# Mutating a minibinder against NsrR

The target is the HTH-type transcriptional regulator NsrR.

Target sequence: MHLTHYTDYSLRVLMYIAVKPKEELTQIKEISEAYDISKNHLMKVVYQLGKLGYIETVRGRSGGMRLLKNPDDINIGQLVRQTEDNFHLVECFQNHNTCPIAGACRLQGVLGEALRAYLAVLDRYTLSDMTENRETLGRLLQI

Starting minibinder: SEEEERDELAEELATFFVRDGYDEEFDEVVRQVPDEGDDKENYLLFLRLGRALYDRIVAARAQ

Backbone model:
């Protein structure tokens, strides 16, 4: 199973910002350099995270980005659902399933169960849980 | 520097349209910028299209 680039990058952006001291702002350049993610992809991610209510920007030369939500309140399973349009494990999860055995396919049912189990695991964790080792993450990200 | 100014603009544009209620208009800008191809060219395109939309909104508000 592969997450989209936007889900992967969204998780990385939020973890980076959460590791920084609460009063410090984060700039796109810092994240781009830390993860080697292009700025055009980060601009799309930042826009989407702002649209979803996870971050805001502060204007000006000394500005940047910060969290709008407490890391304890950012559920990983919810975030992944919001940034993934579909969990297309196979073609039959698509909106226009053309499989000749659709509706009677036990494989589709089994894969649906696996996806629900995957999301149920993520539902147990918050952004705060992902950054419990913030001192180590800070050193590795050079914060 | 010019790069720092572009990055500041990117950050401002990315959230301005949501905050001021223009996210539907900016969604169209996002769709016009490819995910594939030259990353720097796509970044500059993104900034150009986003700034153009911003300028139109500001001009309309000033009237």

All the structures and binding outcomes described here are computed, and none is measured.

## S1R+D27L+F46D

What does S1R+D27L+F46D do to the starting binder?

The modelled interface deteriorates sharply, so the start remains the reference, the best design so far. The mutant cannot be placed reliably on the target. Originally, binder S1 has no lasting contact, D27 bonds to target Y47 and K51, and F46 rests on target M43 and K44. A charge beside that methionine could be costly, but these mutations cannot be judged separately.

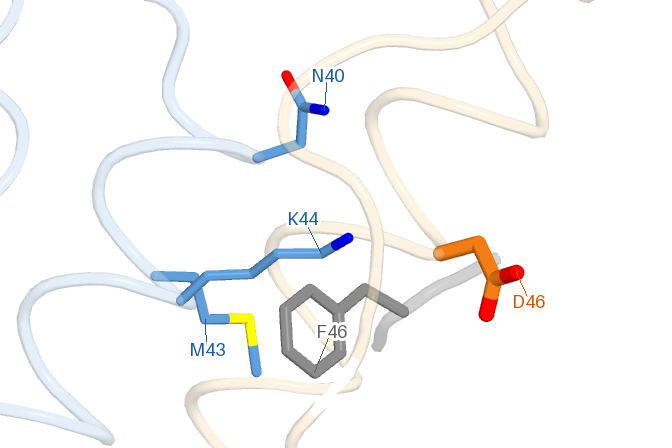
F46D laid onto the reference pose, with the old side chain gray, the new one orange and target N40, M43 and K44 blue. The close-ups each come from a single predicted structure, whose polar contacts are dashed; the discussion ignores those that don't recur across predictions.

## E3K+E5D+Y54W

How does E3K+E5D+Y54W compare?

Predicted binding is about the same, and the reference stays. Binder E3 trades its salt bridge with target K39 for a like-charge encounter, position 5 still makes no stable contact, and W54 grazes target R59. Contacts also shift elsewhere, and a new salt bridge from binder D20 to target R59 may help compensate.

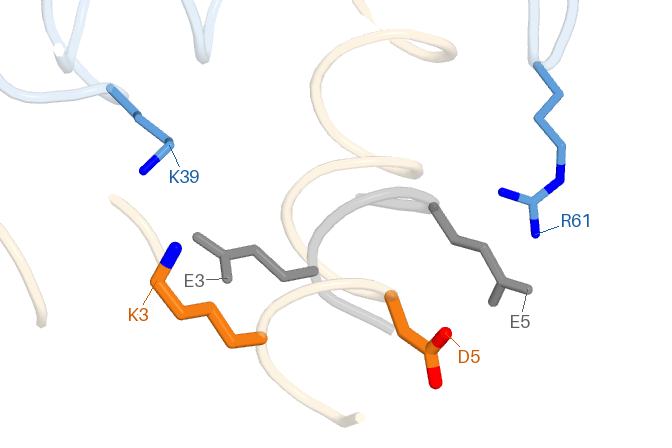
E3K and E5D with target K39 and R61.

## L13P

What happens with L13P in the binder's first helix?

The result is a large predicted loss. Binder L13 lies against target M43, whereas the proline mutant has no dependable pose. Proline lacks the backbone hydrogen a helix uses, so it may distort the helix as well as remove hydrophobic packing.

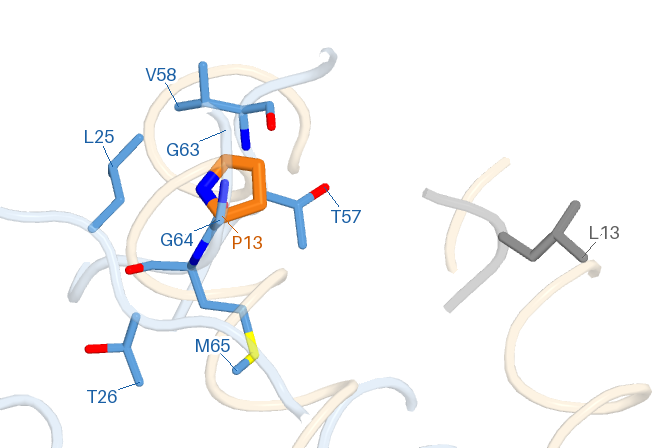
L13P laid onto the reference pose, with target residues including T57, G64 and M65.

## R19Y

And R19Y, farther along that helix?

It is predicted to diminish binding greatly. Binder R19 only brushes target T57, yet tyrosine leaves the binder's placement uncertain. So light a contact does not explain the loss.

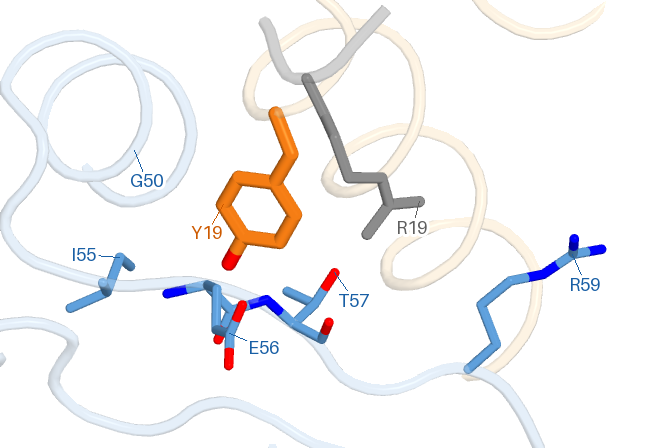
R19Y overlaid on the reference pose, with target E56, T57 and R59.

## D35L

What is the effect of D35L in the binder's loop?

The modelled interface deteriorates severely, and no convincing pose emerges. Binder D35 hydrogen-bonds to target Y6, makes a backbone hydrogen bond to target H41 and forms a salt bridge with target K44. Leucine's side chain offers this polar patch neither charge nor hydrogen bonds, a likely reason for the loss.

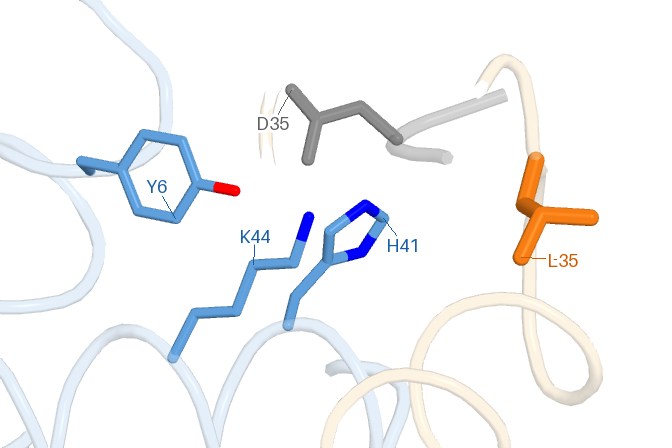
D35L laid onto the reference pose, with target Y6, H41 and K44.

## E5Q+E12Q+Y54T

How does the binder respond to E5Q+E12Q+Y54T?

There is a large predicted loss, with no trustworthy pose. Of the original residues, only E12 steadily touches the target, through packing and a salt bridge with target R59. Neutralizing it may matter, but so might an effect of Y54T on the binder's own fold.

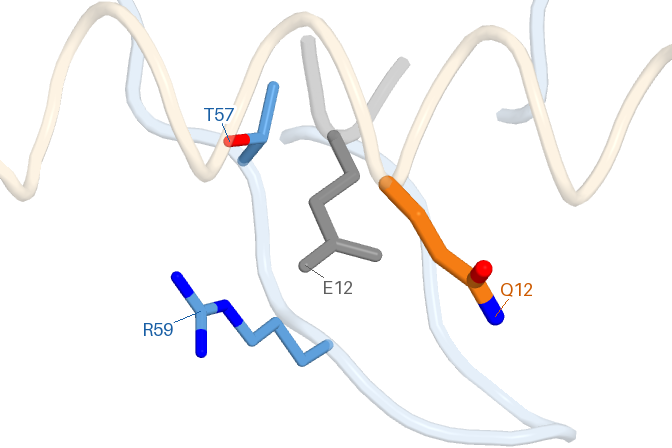
E12Q with target T57 and R59.

## D35Y

What about an aromatic residue in the loop, with D35Y?

This mutation is predicted to diminish binding. Binder Y35 keeps the backbone hydrogen bond to target H41 and leans on that residue, but the bonds to target Y6 and K44 disappear. As with leucine, losing aspartate's polar contacts seems costly, though the ring's packing may soften the effect.

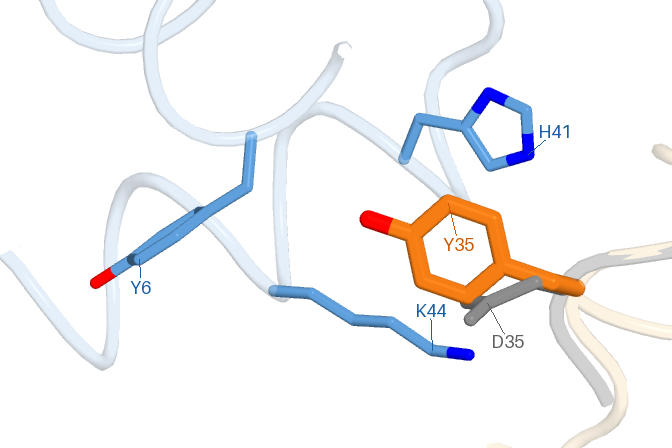
D35Y with target Y6, H41 and K44.

## L13D

What does L13D do?

Predicted binding falls steeply. The leucine that touched target M43 becomes a short, charged residue, and the binder has no reliable placement. Together with the proline result, this suggests that position 13 needs a hydrophobic, helix-friendly side chain, perhaps partly for folding.

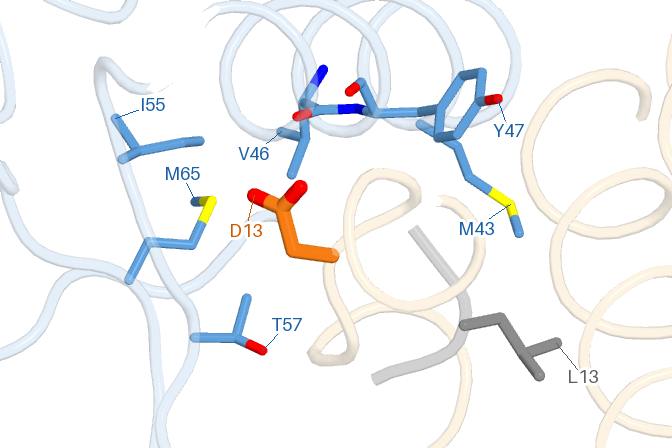
L13D overlaid on the reference pose, with target residues including M43, V46 and Y47.

## L47Y

How does L47Y in the binder's third helix fare?

It brings a large predicted loss. Binder L47 sits against target M43, while the tyrosine mutant cannot be positioned with confidence. A bulky ring with a polar tip may fit poorly in leucine's space.

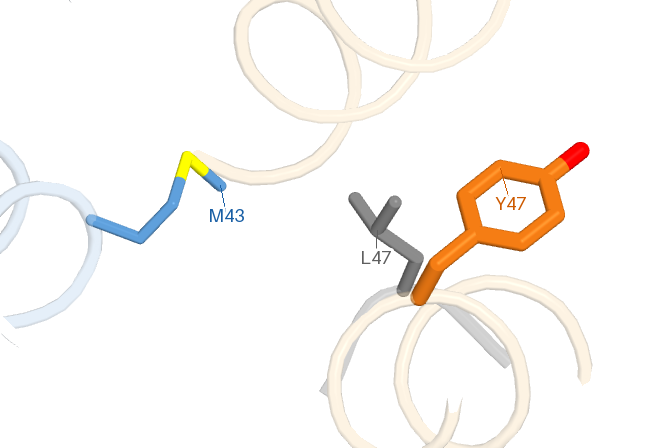
Binder mutation L47Y with target M43.

## D23T

What follows from D23T in the binder's second helix?

The modelled interface improves, and this mutant becomes the reference. Binder T23 keeps aspartate's backbone hydrogen bond to target Y47 and its packing against target K51, while also resting on Y47. Threonine's methyl group plausibly suits an aromatic neighbor better than a carboxylate does. Binder P34 also gains a backbone hydrogen bond to target N40.

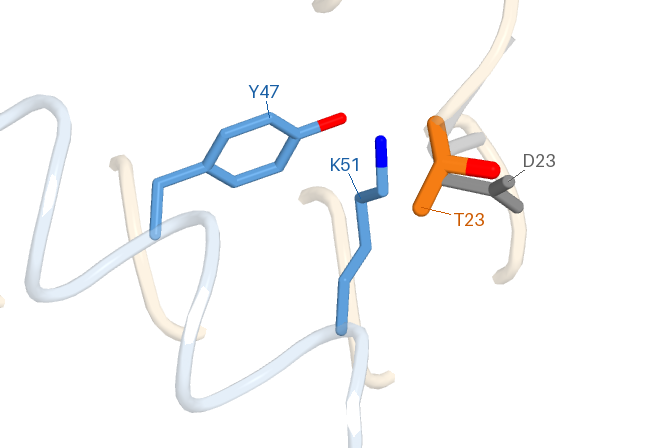
D23T with target Y47 and K51.

## F26L

What does F26L change in the same helix?

The modelled interface deteriorates sharply. Both phenylalanine and leucine touch target Y47, but packing is lost elsewhere: binder L13, T15 and F46 no longer lie against target M43, T57 and K44, respectively. The larger ring may help hold the binder's helices in position.

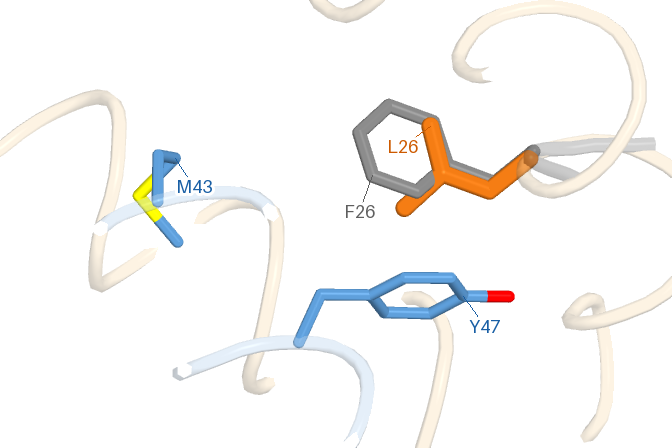
F26L with target M43 and Y47.

## A14I

How does A14I in the first helix fare?

It is predicted to boost binding and joins D23T in the reference. Binder A14 only skims target V46, Y47 and T57, whereas isoleucine settles against V46 and Y47. The larger hydrophobic side chain probably fills space that alanine leaves open. The gain comes despite binder E11 losing its contacts with target I28.

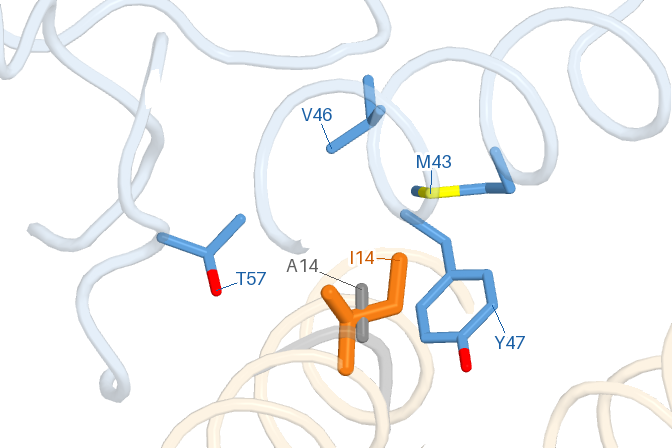
A14I with target M43, V46, Y47 and T57.

## T23E+D27R+V33E

What comes of T23E+D27R+V33E?

A large predicted loss follows, without a credible pose. In the reference, binder T23 and D27 engage target Y47 and K51, and binder V33 engages target K44. Arginine could repel K51, while the glutamates put charges where smaller side chains packed. Any of these could contribute.

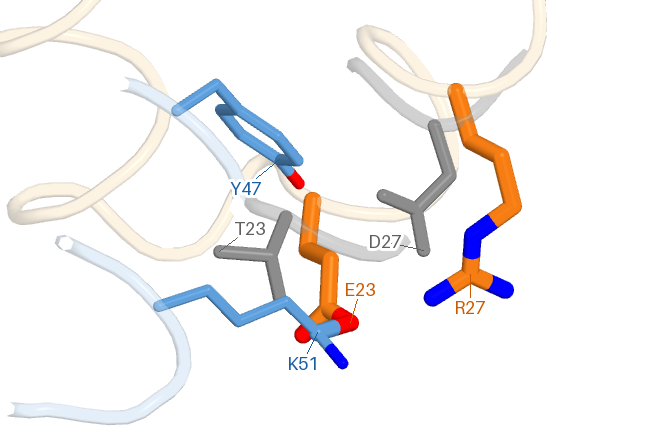
T23E and D27R with target Y47 and K51.

## E8W+D35N+F46M

Where does E8W+D35N+F46M leave the design?

The modelled interface holds roughly level, and these mutations are not kept. Binder W8 rests on target R61, which glutamate only grazed. Binder N35 loses the backbone bond to target H41 and swaps the salt bridge with target K44 for a hydrogen bond. Binder M46 extends phenylalanine's contact with target M43 to N40 and K44. A neutral polar residue may suffice at position 35, unless the other mutations mask a cost.

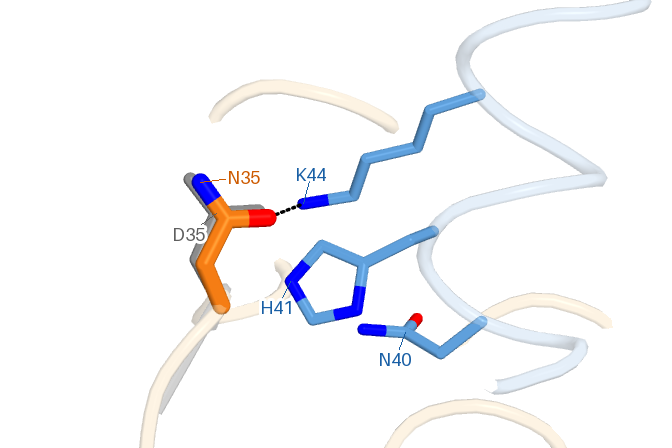
D35N with target N40, H41 and K44.

## E11M+E24K+F46L

What is the outcome of E11M+E24K+F46L?

It yields a predicted gain, and all three mutations enter the reference. Binder E11 touched target G64 and made a backbone hydrogen bond to target T57. M11 gives up that bond but nestles among target I28, T57, G64 and M65, a patch that appears to suit a flexible, nonpolar chain. Binder L46 reaches target K44 as well as M43, while position 24 still has no regular contact. No single mutation can be given the credit.

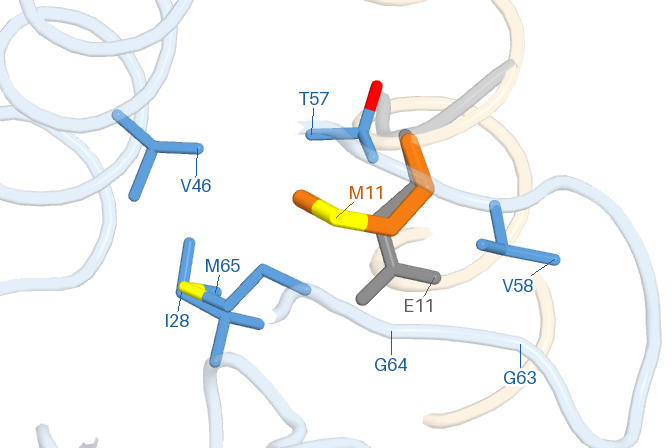
E11M with target residues including I28, T57, G64 and M65.

## D7L+R19F+D27L

What happens when D7L+R19F+D27L replaces charged residues with hydrophobic ones?

The modelled interface deteriorates. Binder L7 adds packing against target K29 but loses the salt bridge to target K39. Binder L27 merely brushes target Y47, where aspartate bonded to both Y47 and K51, and binder F19 loses arginine's faint contact with target T57. Binder T15 also loses hydrogen bonding to T57. The added packing apparently cannot repay the missing polar interactions.

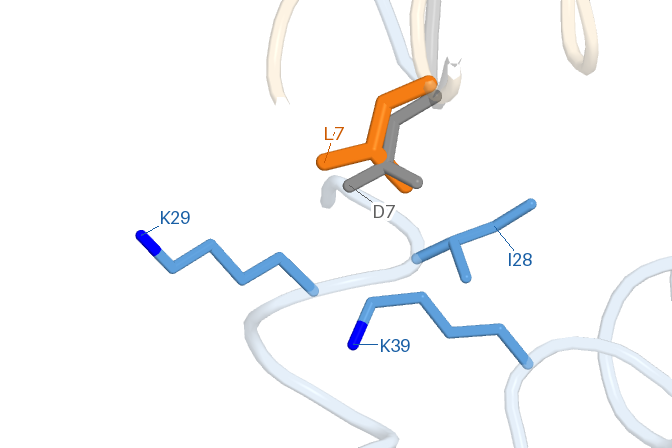
D7L with target I28, K29 and K39.

## T15Q

How does T15Q compare with the reference?

Predicted binding is essentially unchanged, so threonine stays. Binder Q15 retains the backbone-involving hydrogen bonds with target T57 and the packing against target R59, though not the bond to T57's side chain. Binder R19 gains a salt bridge to target E56. Either polar residue seems able to serve this target strand.

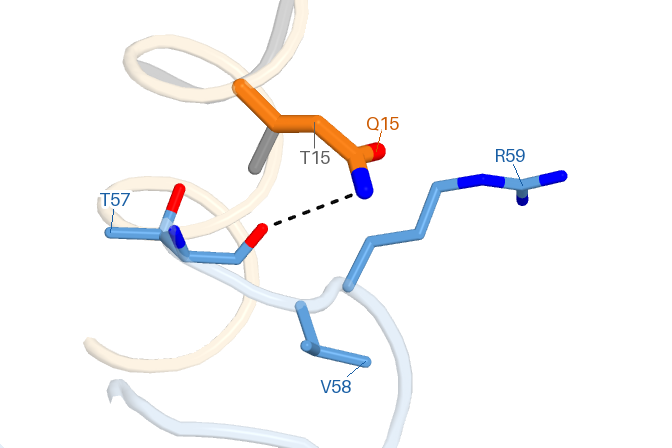
T15Q with target T57, V58 and R59.

## M11L+D27Y+L46V

What does M11L+D27Y+L46V do?

It is predicted to diminish binding greatly. Binder L11 no longer reaches target M65, and binder V46 keeps target M43 but loses K44. Binder Y27 abandons target Y47 and K51 to touch and hydrogen-bond with K44, while binder T15 loses part of its bonding to target T57. Shorter reach at positions 11 and 46 and the missing aspartate are all plausible causes.

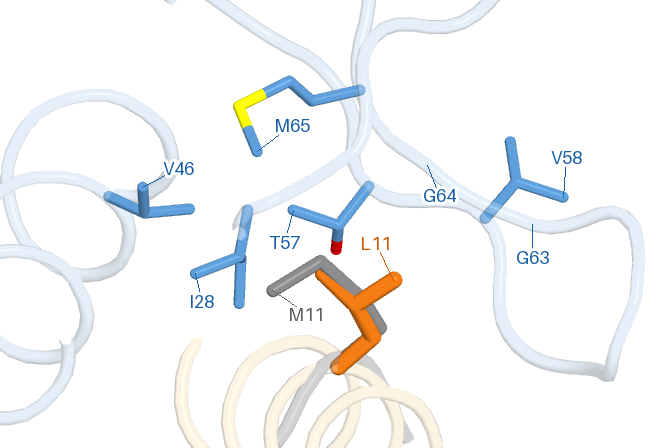
M11L with target residues including I28, T57, G64 and M65.

## D23T+A14I+E11M+E24K+F46L

Which design comes out best overall?

It is the one carrying D23T+A14I+E11M+E24K+F46L, which has a confidently modelled interface and a large predicted gain over the start.

Final sequence: SEEEERDELAMELITFFVRDGYTKEFDEVVRQVPDEGDDKENYLLLLRLGRALYDRIVAARAQ

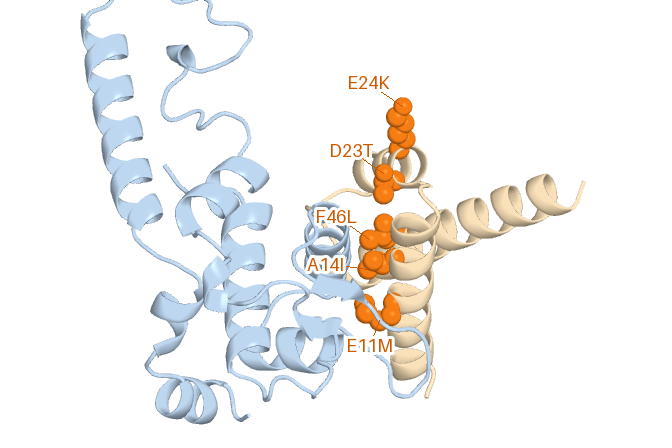
The whole final complex, with the target pale blue, the binder pale orange and the side chains that differ from the start as orange spheres.

What does NsrR want from a binder?

The predictions favor a closely fitted hydrophobic center around target M43, V46 and Y47. On the binder, that means isoleucine over alanine at position 14, leucines at 13 and 47, and phenylalanine at 26, with threonine at 23 meeting target Y47 and K51. Methionine at 11, reaching target I28 and M65, and leucine at 46, against target M43 and K44, are favored as part of a combination.

Around that center, the predictions favor polar partners: aspartate at binder position 35, or possibly asparagine, for target K44, and threonine or glutamine at 15 for target T57. Aspartates at 7 and 27 complement target K39 and K51, although the evidence for both comes from combined mutations.

The changes to avoid, according to the predictions, are proline or aspartate at binder position 13, tyrosine at 19 or 47, leucine at 26, and leucine or tyrosine at 35. Replacing binder D27 also looks risky, since every mutant that does so shows a predicted loss.